# A helical minibinder against the chaperone HybE

HybE from Plesiomonas shigelloides is a chaperone involved in assembling [NiFe]-hydrogenase. Its binding site here was a stretch of β-strands flanked by helices and loops, mixing hydrophobic, polar and charged side chains.

Target sequence: MFQELGKQSQAQLCRPEHRSVYDENLRWYESNPASIFEQAYRQVYEKSMQDIPFINRQIQIELIGVGRWQHFWRGMMLTPWSMNLLLIPACEAGCIHASKGSESQYPLPQGWFPFVASSVGVTGAFWQSSLFSDMRLFESHMAARATGEEVIRQLFPASEEGMDLQRRRLFLLGSAN

Starting binder, 74 residues: ARKAVSILKKKLKKFLKLYERAKKEYRDFMSRFKDNNGDDGDGDDDFVEMLNQSFRNMYRFVNRFLELSEKREK

Structure prediction before any mutation:
Amino acid sequence: MFQELGKQSQAQLCRPEHRSVYDENLRWYESNPASIFEQAYRQVYEKSMQDIPFINRQIQIELIGVGRWQHFWRGMMLTPWSMNLLLIPACEAGCIHASKGSESQYPLPQGWFPFVASSVGVTGAFWQSSLFSDMRLFESHMAARATGEEVIRQLFPASEEGMDLQRRRLFLLGSAN
Amino acid sequence: ARKAVSILKKKLKKFLKLYERAKKEYRDFMSRFKDNNGDDGDGDDDFVEMLNQSFRNMYRFVNRFLELSEKREK
Repeated sequence: MFQELGKQSQAQLCRPEHRSVYDENLRWYESNPASIFEQAYRQVYEKSMQDIPFINRQIQIELIGVGRWQHFWRGMMLTPWSMNLLLIPACEAGCIHASKGSESQYPLPQGWFPFVASSVGVTGAFWQSSLFSDMRLFESHMAARATGEEVIRQLFPASEEGMDLQRRRLFLLGSAN
Repeated sequence: ARKAVSILKKKLKKFLKLYERAKKEYRDFMSRFKDNNGDDGDGDDDFVEMLNQSFRNMYRFVNRFLELSEKREK
């Protein structure tokens, strides 16, 4: 049986052999995709957003709160112009076949929320949802990060060293009697 | 609810109050760019539509978040 061959921080292509034309938007990431996504968004900043007068230049481009949830990496993308929740495919089952701009509902742990299929540069498709489309309310990068981290905690109840799974199992056992 | 959750909800409600102003500022900025170019710049329509979609999505997401937060307090 082969061991994993060091599949670290590399995007994987989703089922390209089913088509005569390669589809770069169907990707998934076995490892934390933060550096790849941050680089892609920095290119957007440099090319498209740098000169817009109503952005908050104190905010650095950073993907925070990255963690696995179901078939995705969930995280909060901080930029000078927005704060977006991302669901990035983490395995083949999480690949997004919807075209860019398609709207969908997703059942996060706290309930159903709207998402939009998006892509940025070489990222491939991911789900995103905006929480702030105007970052001028934040006095600093640290203030924005603190807000984004709290949103992540509220949407994805944190596991304390695996305690969340243990508490969930205990709850289910108690319910079953 | 914890103080951190209360602070978060206040920030989100404040943003929703300012949402229309931010949306208007952005639309006015992009409108002046397109008016100066006439029919030129059709490639920029994807960028404008992406940002419009971001504002609509944000409005829906934040209202849903606040609605669910209210339910949990009861």

Every binding verdict rested on a calculated assessment of a predicted structure, so neither structures nor outcomes were measured. Each trial mutated the binder and compared it with the reference, the best design up to that point.

## Trial 1: Arg60 to Phe

Arg60 to Phe, in helix 3, left the ranking essentially unchanged. Arginine had formed a salt bridge with target Glu103 and lain against target Pro114, whereas phenylalanine only grazed the proline. That salt bridge appeared dispensable.

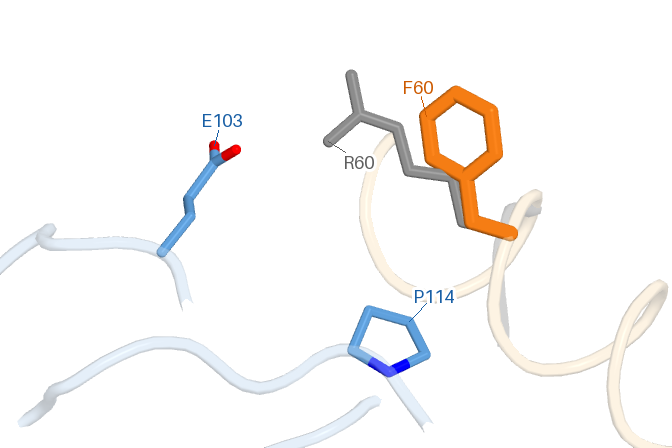
Arg60 to Phe beside Glu103 and Pro114, with the old side chain gray, the new one orange and target residues blue. Dashes in these pictures mark polar contacts in a single prediction; a bond that most other predictions lack is treated as absent in the text.

## Trial 2: Tyr26 to Asp and Arg64 to Phe

With Tyr26 to Asp and Arg64 to Phe, the design ranked far lower. Tyr26, in helix 1, had rested on target Phe54, while Arg64, in helix 3, had covered target Phe113 and hydrogen-bonded to the Trp112 backbone. Losing either the aromatic packing or the hydrogen bond could have hurt, but the variant could not be placed reliably and neither mutation was tested alone.

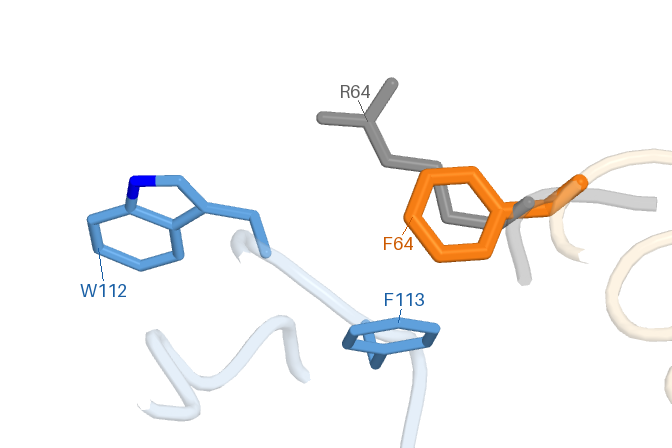
Arg64 to Phe near target Trp112 and Phe113, with the variant laid onto the earlier design's pose.

## Trial 3: Leu8 to Lys and Phe61 to Met

Leu8 to Lys together with Phe61 to Met was predicted to bind much worse. Leu8, in helix 1, had packed against target Glu150 and Val151. Phe61, in helix 3, had occupied a hydrophobic patch including target Leu85, Phe113, Leu131 and Leu155. The variant's placement was uncertain, and this trial alone could not apportion the loss.

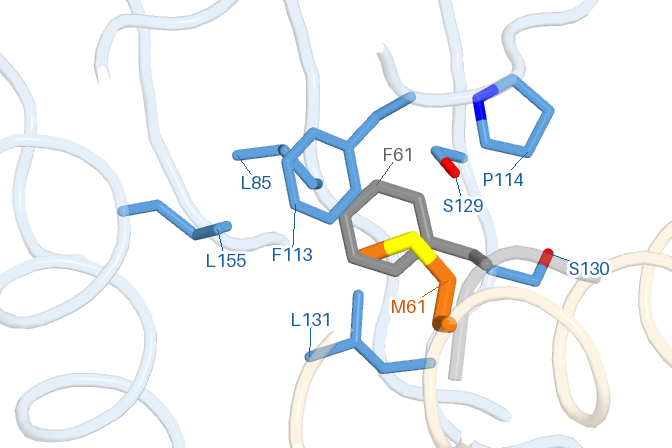
Phe61 to Met among target Leu85, Phe113, Leu131 and Leu155.

## Trial 4: Phe55 to Leu

Changing Phe55 to Leu in helix 2 lowered the ranking. The ring had lain against target Ser133, and without it no dependable binding arrangement emerged. Leucine may have lacked the broad, flat surface needed there.

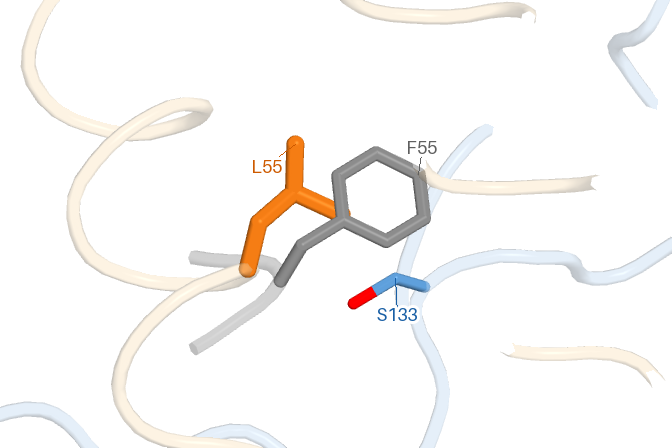
Phe55 to Leu beside target Ser133.

## Trial 5: Phe61 to Met

On its own, Phe61 to Met ranked level with the reference. Methionine kept contact with target Phe113, Pro114 and Leu131 but no longer reached Leu85 or Leu155, so a flexible hydrophobic chain seemed sufficient. This implicated Leu8 to Lys in trial 3, alone or in combination, perhaps because it brought a charge against target Val151.

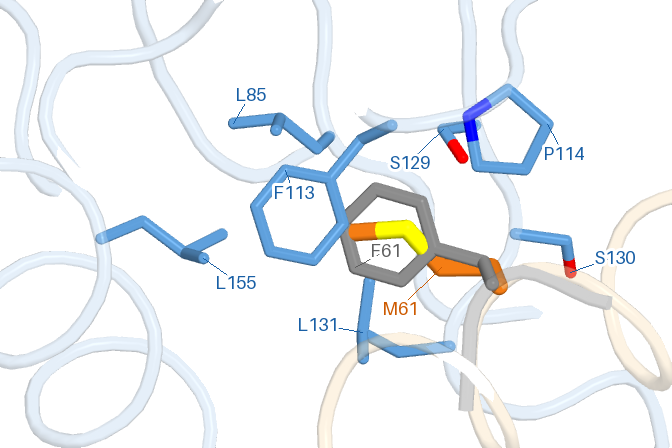
Phe61 to Met near target Phe113, Pro114 and Leu131.

## Trial 6: Leu18 to Met

Leu18 to Met, in helix 1, made little difference to predicted binding. Leucine had packed on target Leu137, while methionine only brushed it and Asp134. A snug fit there appeared unnecessary.

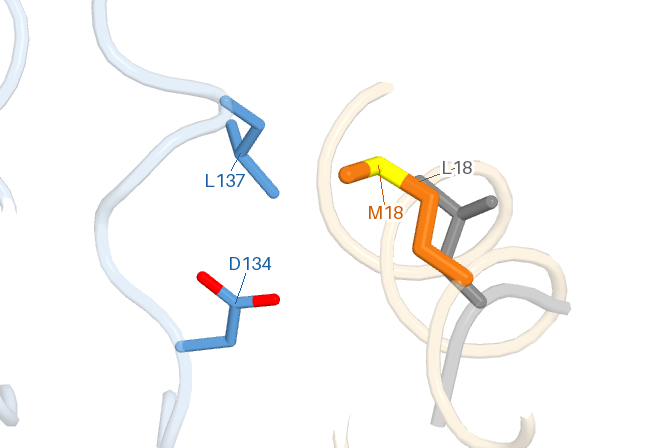
Leu18 to Met beside target Asp134 and Leu137.

## Trial 7: Val5 to Leu

Val5 to Leu ranked higher and became the reference. Both side chains, near the start of helix 1, packed on target Gln154, but the longer leucine may have seated the helix better. Elsewhere, binder Lys11 gained contact with target Phe132 and binder Asp46 paired with target Lys100, while binder Asn57 lost a hydrogen bond to target Ser129.

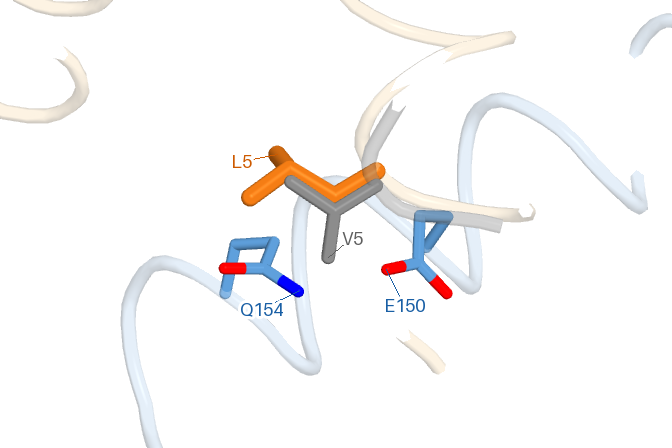
Val5 to Leu near target Glu150 and Gln154.

## Trial 8: Phe47 to Asp

Replacing Phe47 with Asp in helix 2 scarcely moved the ranking. The ring had covered target Ser48, Met49 and Ile52; aspartate instead met Val44 and hydrogen-bonded to Ser48. Polar contacts, including those binder Asn57 gained with target Ser129 and Ser130, may have offset the lost packing.

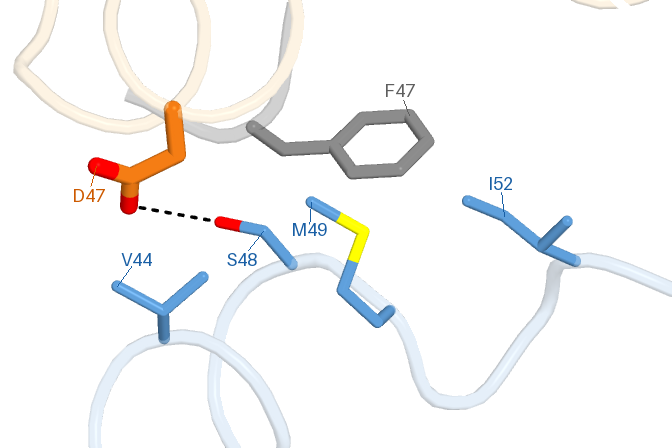
Phe47 to Asp among target Val44, Ser48, Met49 and Ile52.

## Trial 9: Arg21 to Tyr

Arg21 to Tyr, in helix 1, was predicted to bind about as well as the reference. Arginine had paired with target Asp134 but also sat near the positive Arg136. Tyrosine made no lasting contact, so an attraction and a repulsion may have disappeared together.

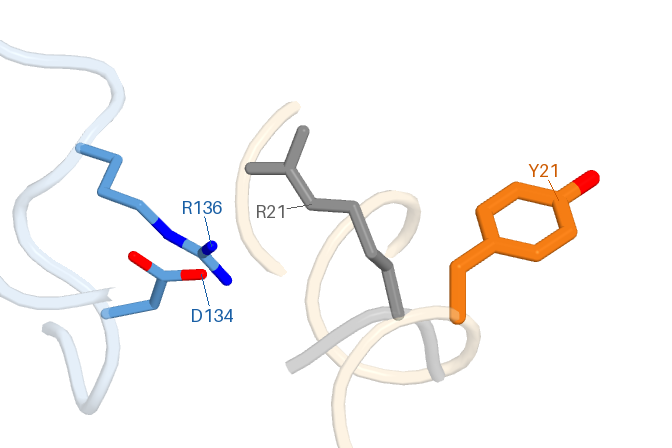
Arg21 to Tyr near target Asp134 and Arg136.

## Trial 10: Leu5 to Val and Arg21 to Gln

Combining Leu5 to Val with Arg21 to Gln gave a lower ranking. Valine only skimmed target Glu150 and Gln154, and glutamine gave up the salt bridge to target Asp134. Since trial 7 had favored leucine and trial 9 had tolerated losing the arginine, the reversion at position 5 was the likelier cause.

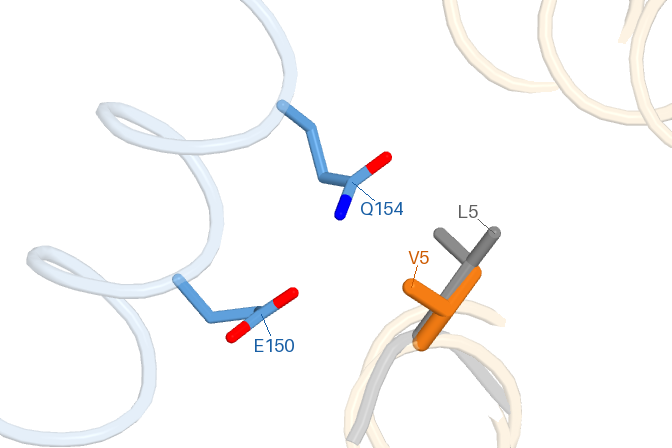
Leu5 to Val near target Glu150 and Gln154.

## Trial 11: Phe15 to Glu

Phe15 to Glu, in helix 1, was predicted to bind better and was carried forward. Phenylalanine had lain across target Phe132, Ser133, Asp134 and Leu137. Glutamate kept the Phe132 contact while hydrogen-bonding to the Ser133 side chain and the backbone of Ser133 and Asp134. Its carboxylate probably satisfied loop donors that the ring could only cover. Binder Gln53 and Ser54 also gained hydrogen bonds, to target Ser119 and Trp81 respectively.

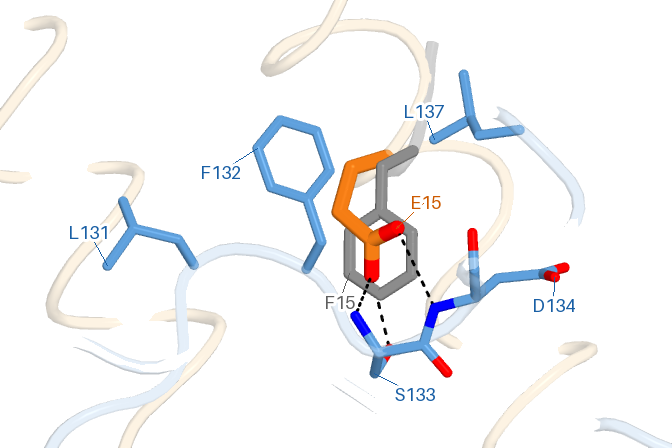
Phe15 to Glu beside target Phe132, Ser133, Asp134 and Leu137.

## Trial 12: Glu49 to Asp and Met58 to Ser

The pair Glu49 to Asp and Met58 to Ser ranked higher, giving a new reference. In helix 2, aspartate formed a salt bridge with target Lys100, which glutamate had hardly reached. In helix 3, serine retained methionine's contact with target Ser130 but relinquished Leu131. Better charge pairing or reduced crowding could have helped, but the two mutations were not separated.

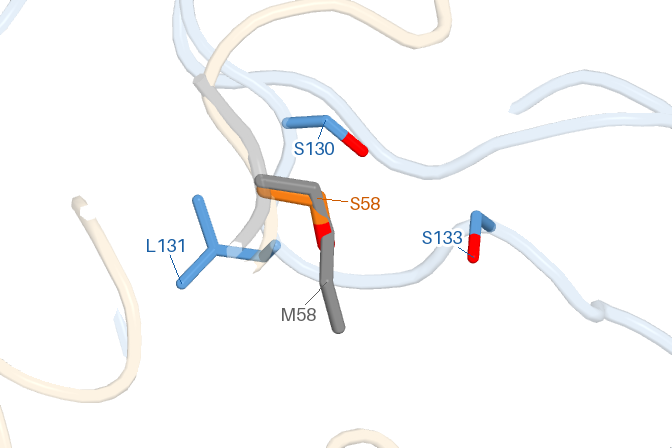
Met58 to Ser near target Ser130, Leu131 and Ser133.

## Trial 13: Asn57 to Gln

Predicted binding worsened with Asn57 to Gln, in the loop between helices 2 and 3. The longer amide packed on target Val116 instead of Pro114. Binder Asp49 also lost its salt bridge, and binder Met50 left target Tyr41 and Val120, suggesting that the extra length disturbed helix 2.

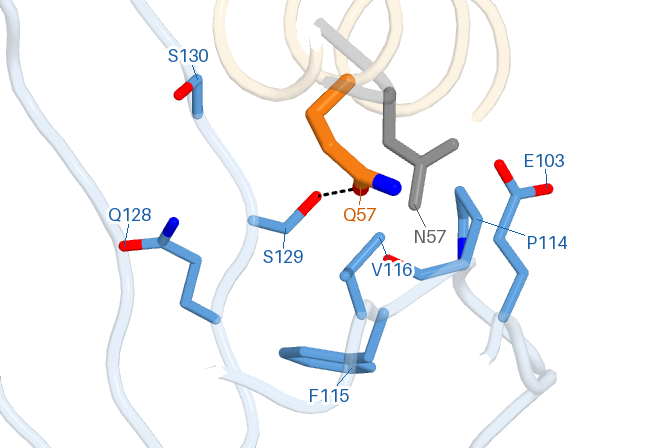
Asn57 to Gln among target Pro114, Val116, Ser129 and Ser130.

## Trial 14: Asp46 to His

Asp46 to His neither raised nor lowered the ranking appreciably. Both residues made only glancing contact from helix 2 with target Val44, as expected of a peripheral position.

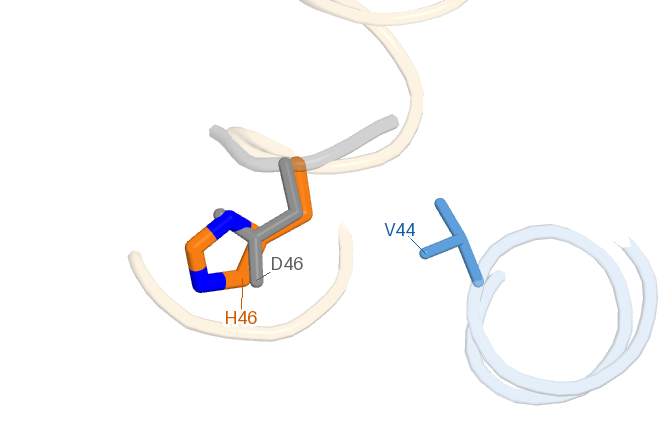
Asp46 to His beside target Val44.

## Trial 15: Ser58 to Ala

After Ser58 to Ala, the design ranked much as before. Alanine sat against target Ser130 just as serine had, suggesting that the hydroxyl contributed little.

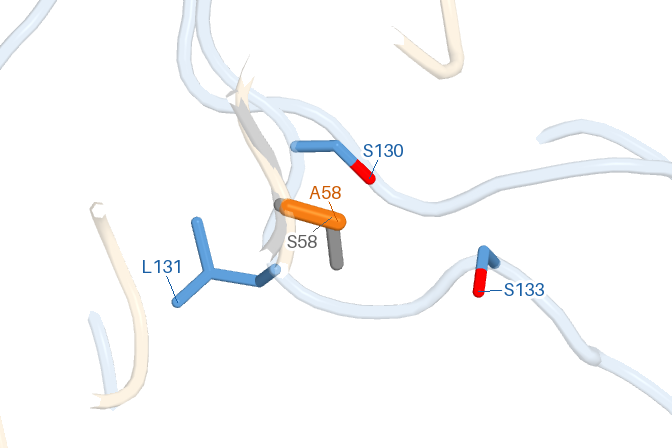
Ser58 to Ala near target Ser130, Leu131 and Ser133.

## Trial 16: Glu25 to Tyr

Glu25 to Tyr, in helix 1, ranked far lower. Glutamate had formed a salt bridge with target Arg136, despite lying near the negative Asp134, whereas tyrosine found no stable partner. That charge pair probably helped hold the helix in place, although contacts along helix 2 shifted too.

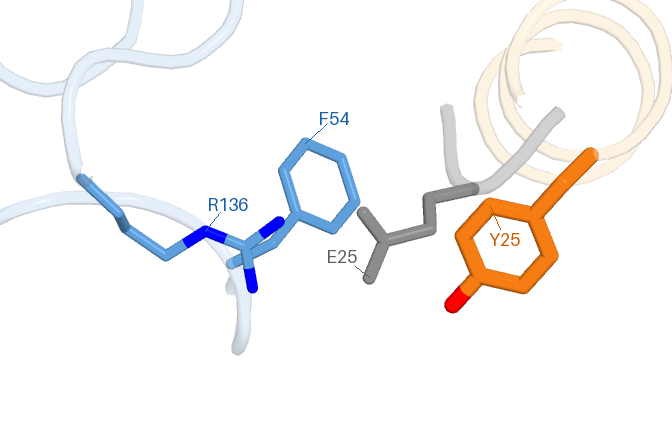
Glu25 to Tyr near target Phe54 and Arg136.

## Trial 17: Gln53 to Glu and Arg56 to Lys

Gln53 to Glu with Arg56 to Lys left predicted binding about the same. In helix 2, Glu53 kept the hydrogen bond to target Ser118 and paired with Lys100, but lost those to Ser119 and Gln128; binder Asp49 lost its own salt bridge to that lysine. In the following loop, Lys56 preserved arginine's packing and its hydrogen bond to the target Gly101 backbone, though not its bonds to Glu103 and Ser130. Gains and losses may have balanced.

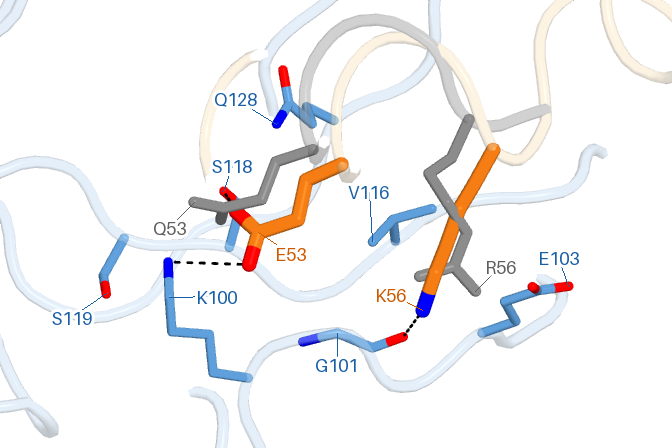
Gln53 to Glu and Arg56 to Lys near target Lys100, Gly101, Glu103 and Ser118.

## Trial 18: Phe29 to Ile and Arg56 to Glu

The design bearing Phe29 to Ile and Arg56 to Glu was predicted to bind far worse. Ile29, in helix 1, still met target Pro53 and Phe54 but lost Ile52. Glu56 kept none of arginine's contacts, plausibly because target Glu103 repelled it. The charge reversal looked more disruptive, although neither mutation was isolated.

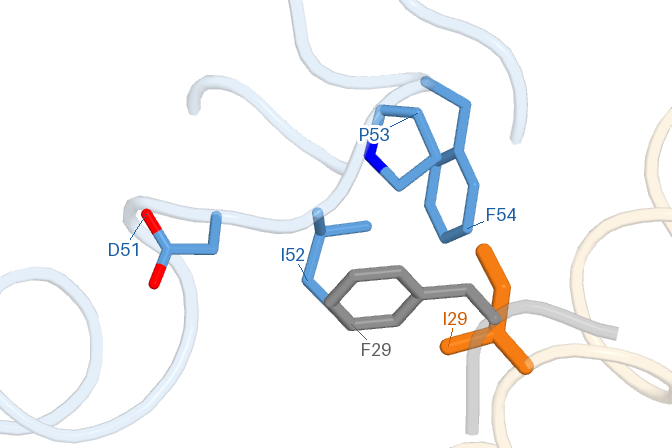
Phe29 to Ile beside target Ile52, Pro53 and Phe54.

## The final design

The best design came from trial 12 and carried Val5 to Leu, Phe15 to Glu, Glu49 to Asp and Met58 to Ser. It ranked far higher than the start, with a confidently predicted interface.

Final sequence: ARKALSILKKKLKKELKLYERAKKEYRDFMSRFKDNNGDDGDGDDDFVDMLNQSFRNSYRFVNRFLELSEKREK

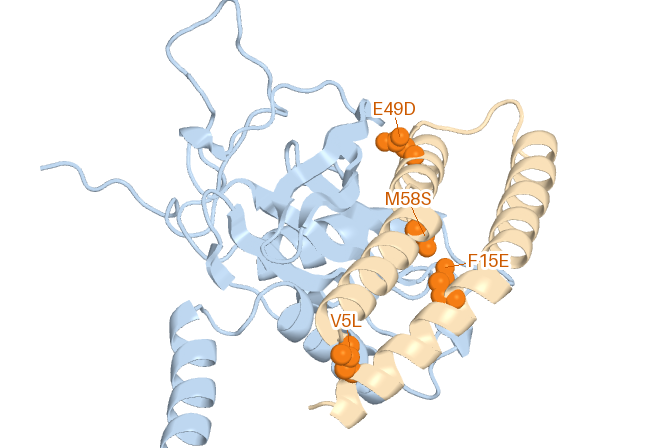
The final complex, with the target pale blue, the binder pale orange and side chains differing from the start as orange spheres.

## What the target asked of a binder

Along helix 1, the predictions favored leucine at position 5 against target Gln154, glutamate at 15 for the target's Ser133–Asp134 loop, and glutamate at 25 opposite target Arg136. Near the binder's middle, they favored phenylalanine at 55 and asparagine at 57. Position 61 accepted phenylalanine or methionine on the target's hydrophobic patch, and positions 18, 21, 46, 47 and 60 tolerated the single replacements tried.

Less certain evidence, from paired mutations, supported a hydrophobic residue at 8, aromatics at 26 and 29, a positive side chain at 56, arginine at 64, and aspartate at 49 together with a small residue at 58.

The predictions discouraged shortening Leu5, replacing Phe55 with leucine, lengthening Asn57 and removing the charge of Glu25. More tentatively, they argued against lysine at 8 and an acid at 56, facing target Glu103.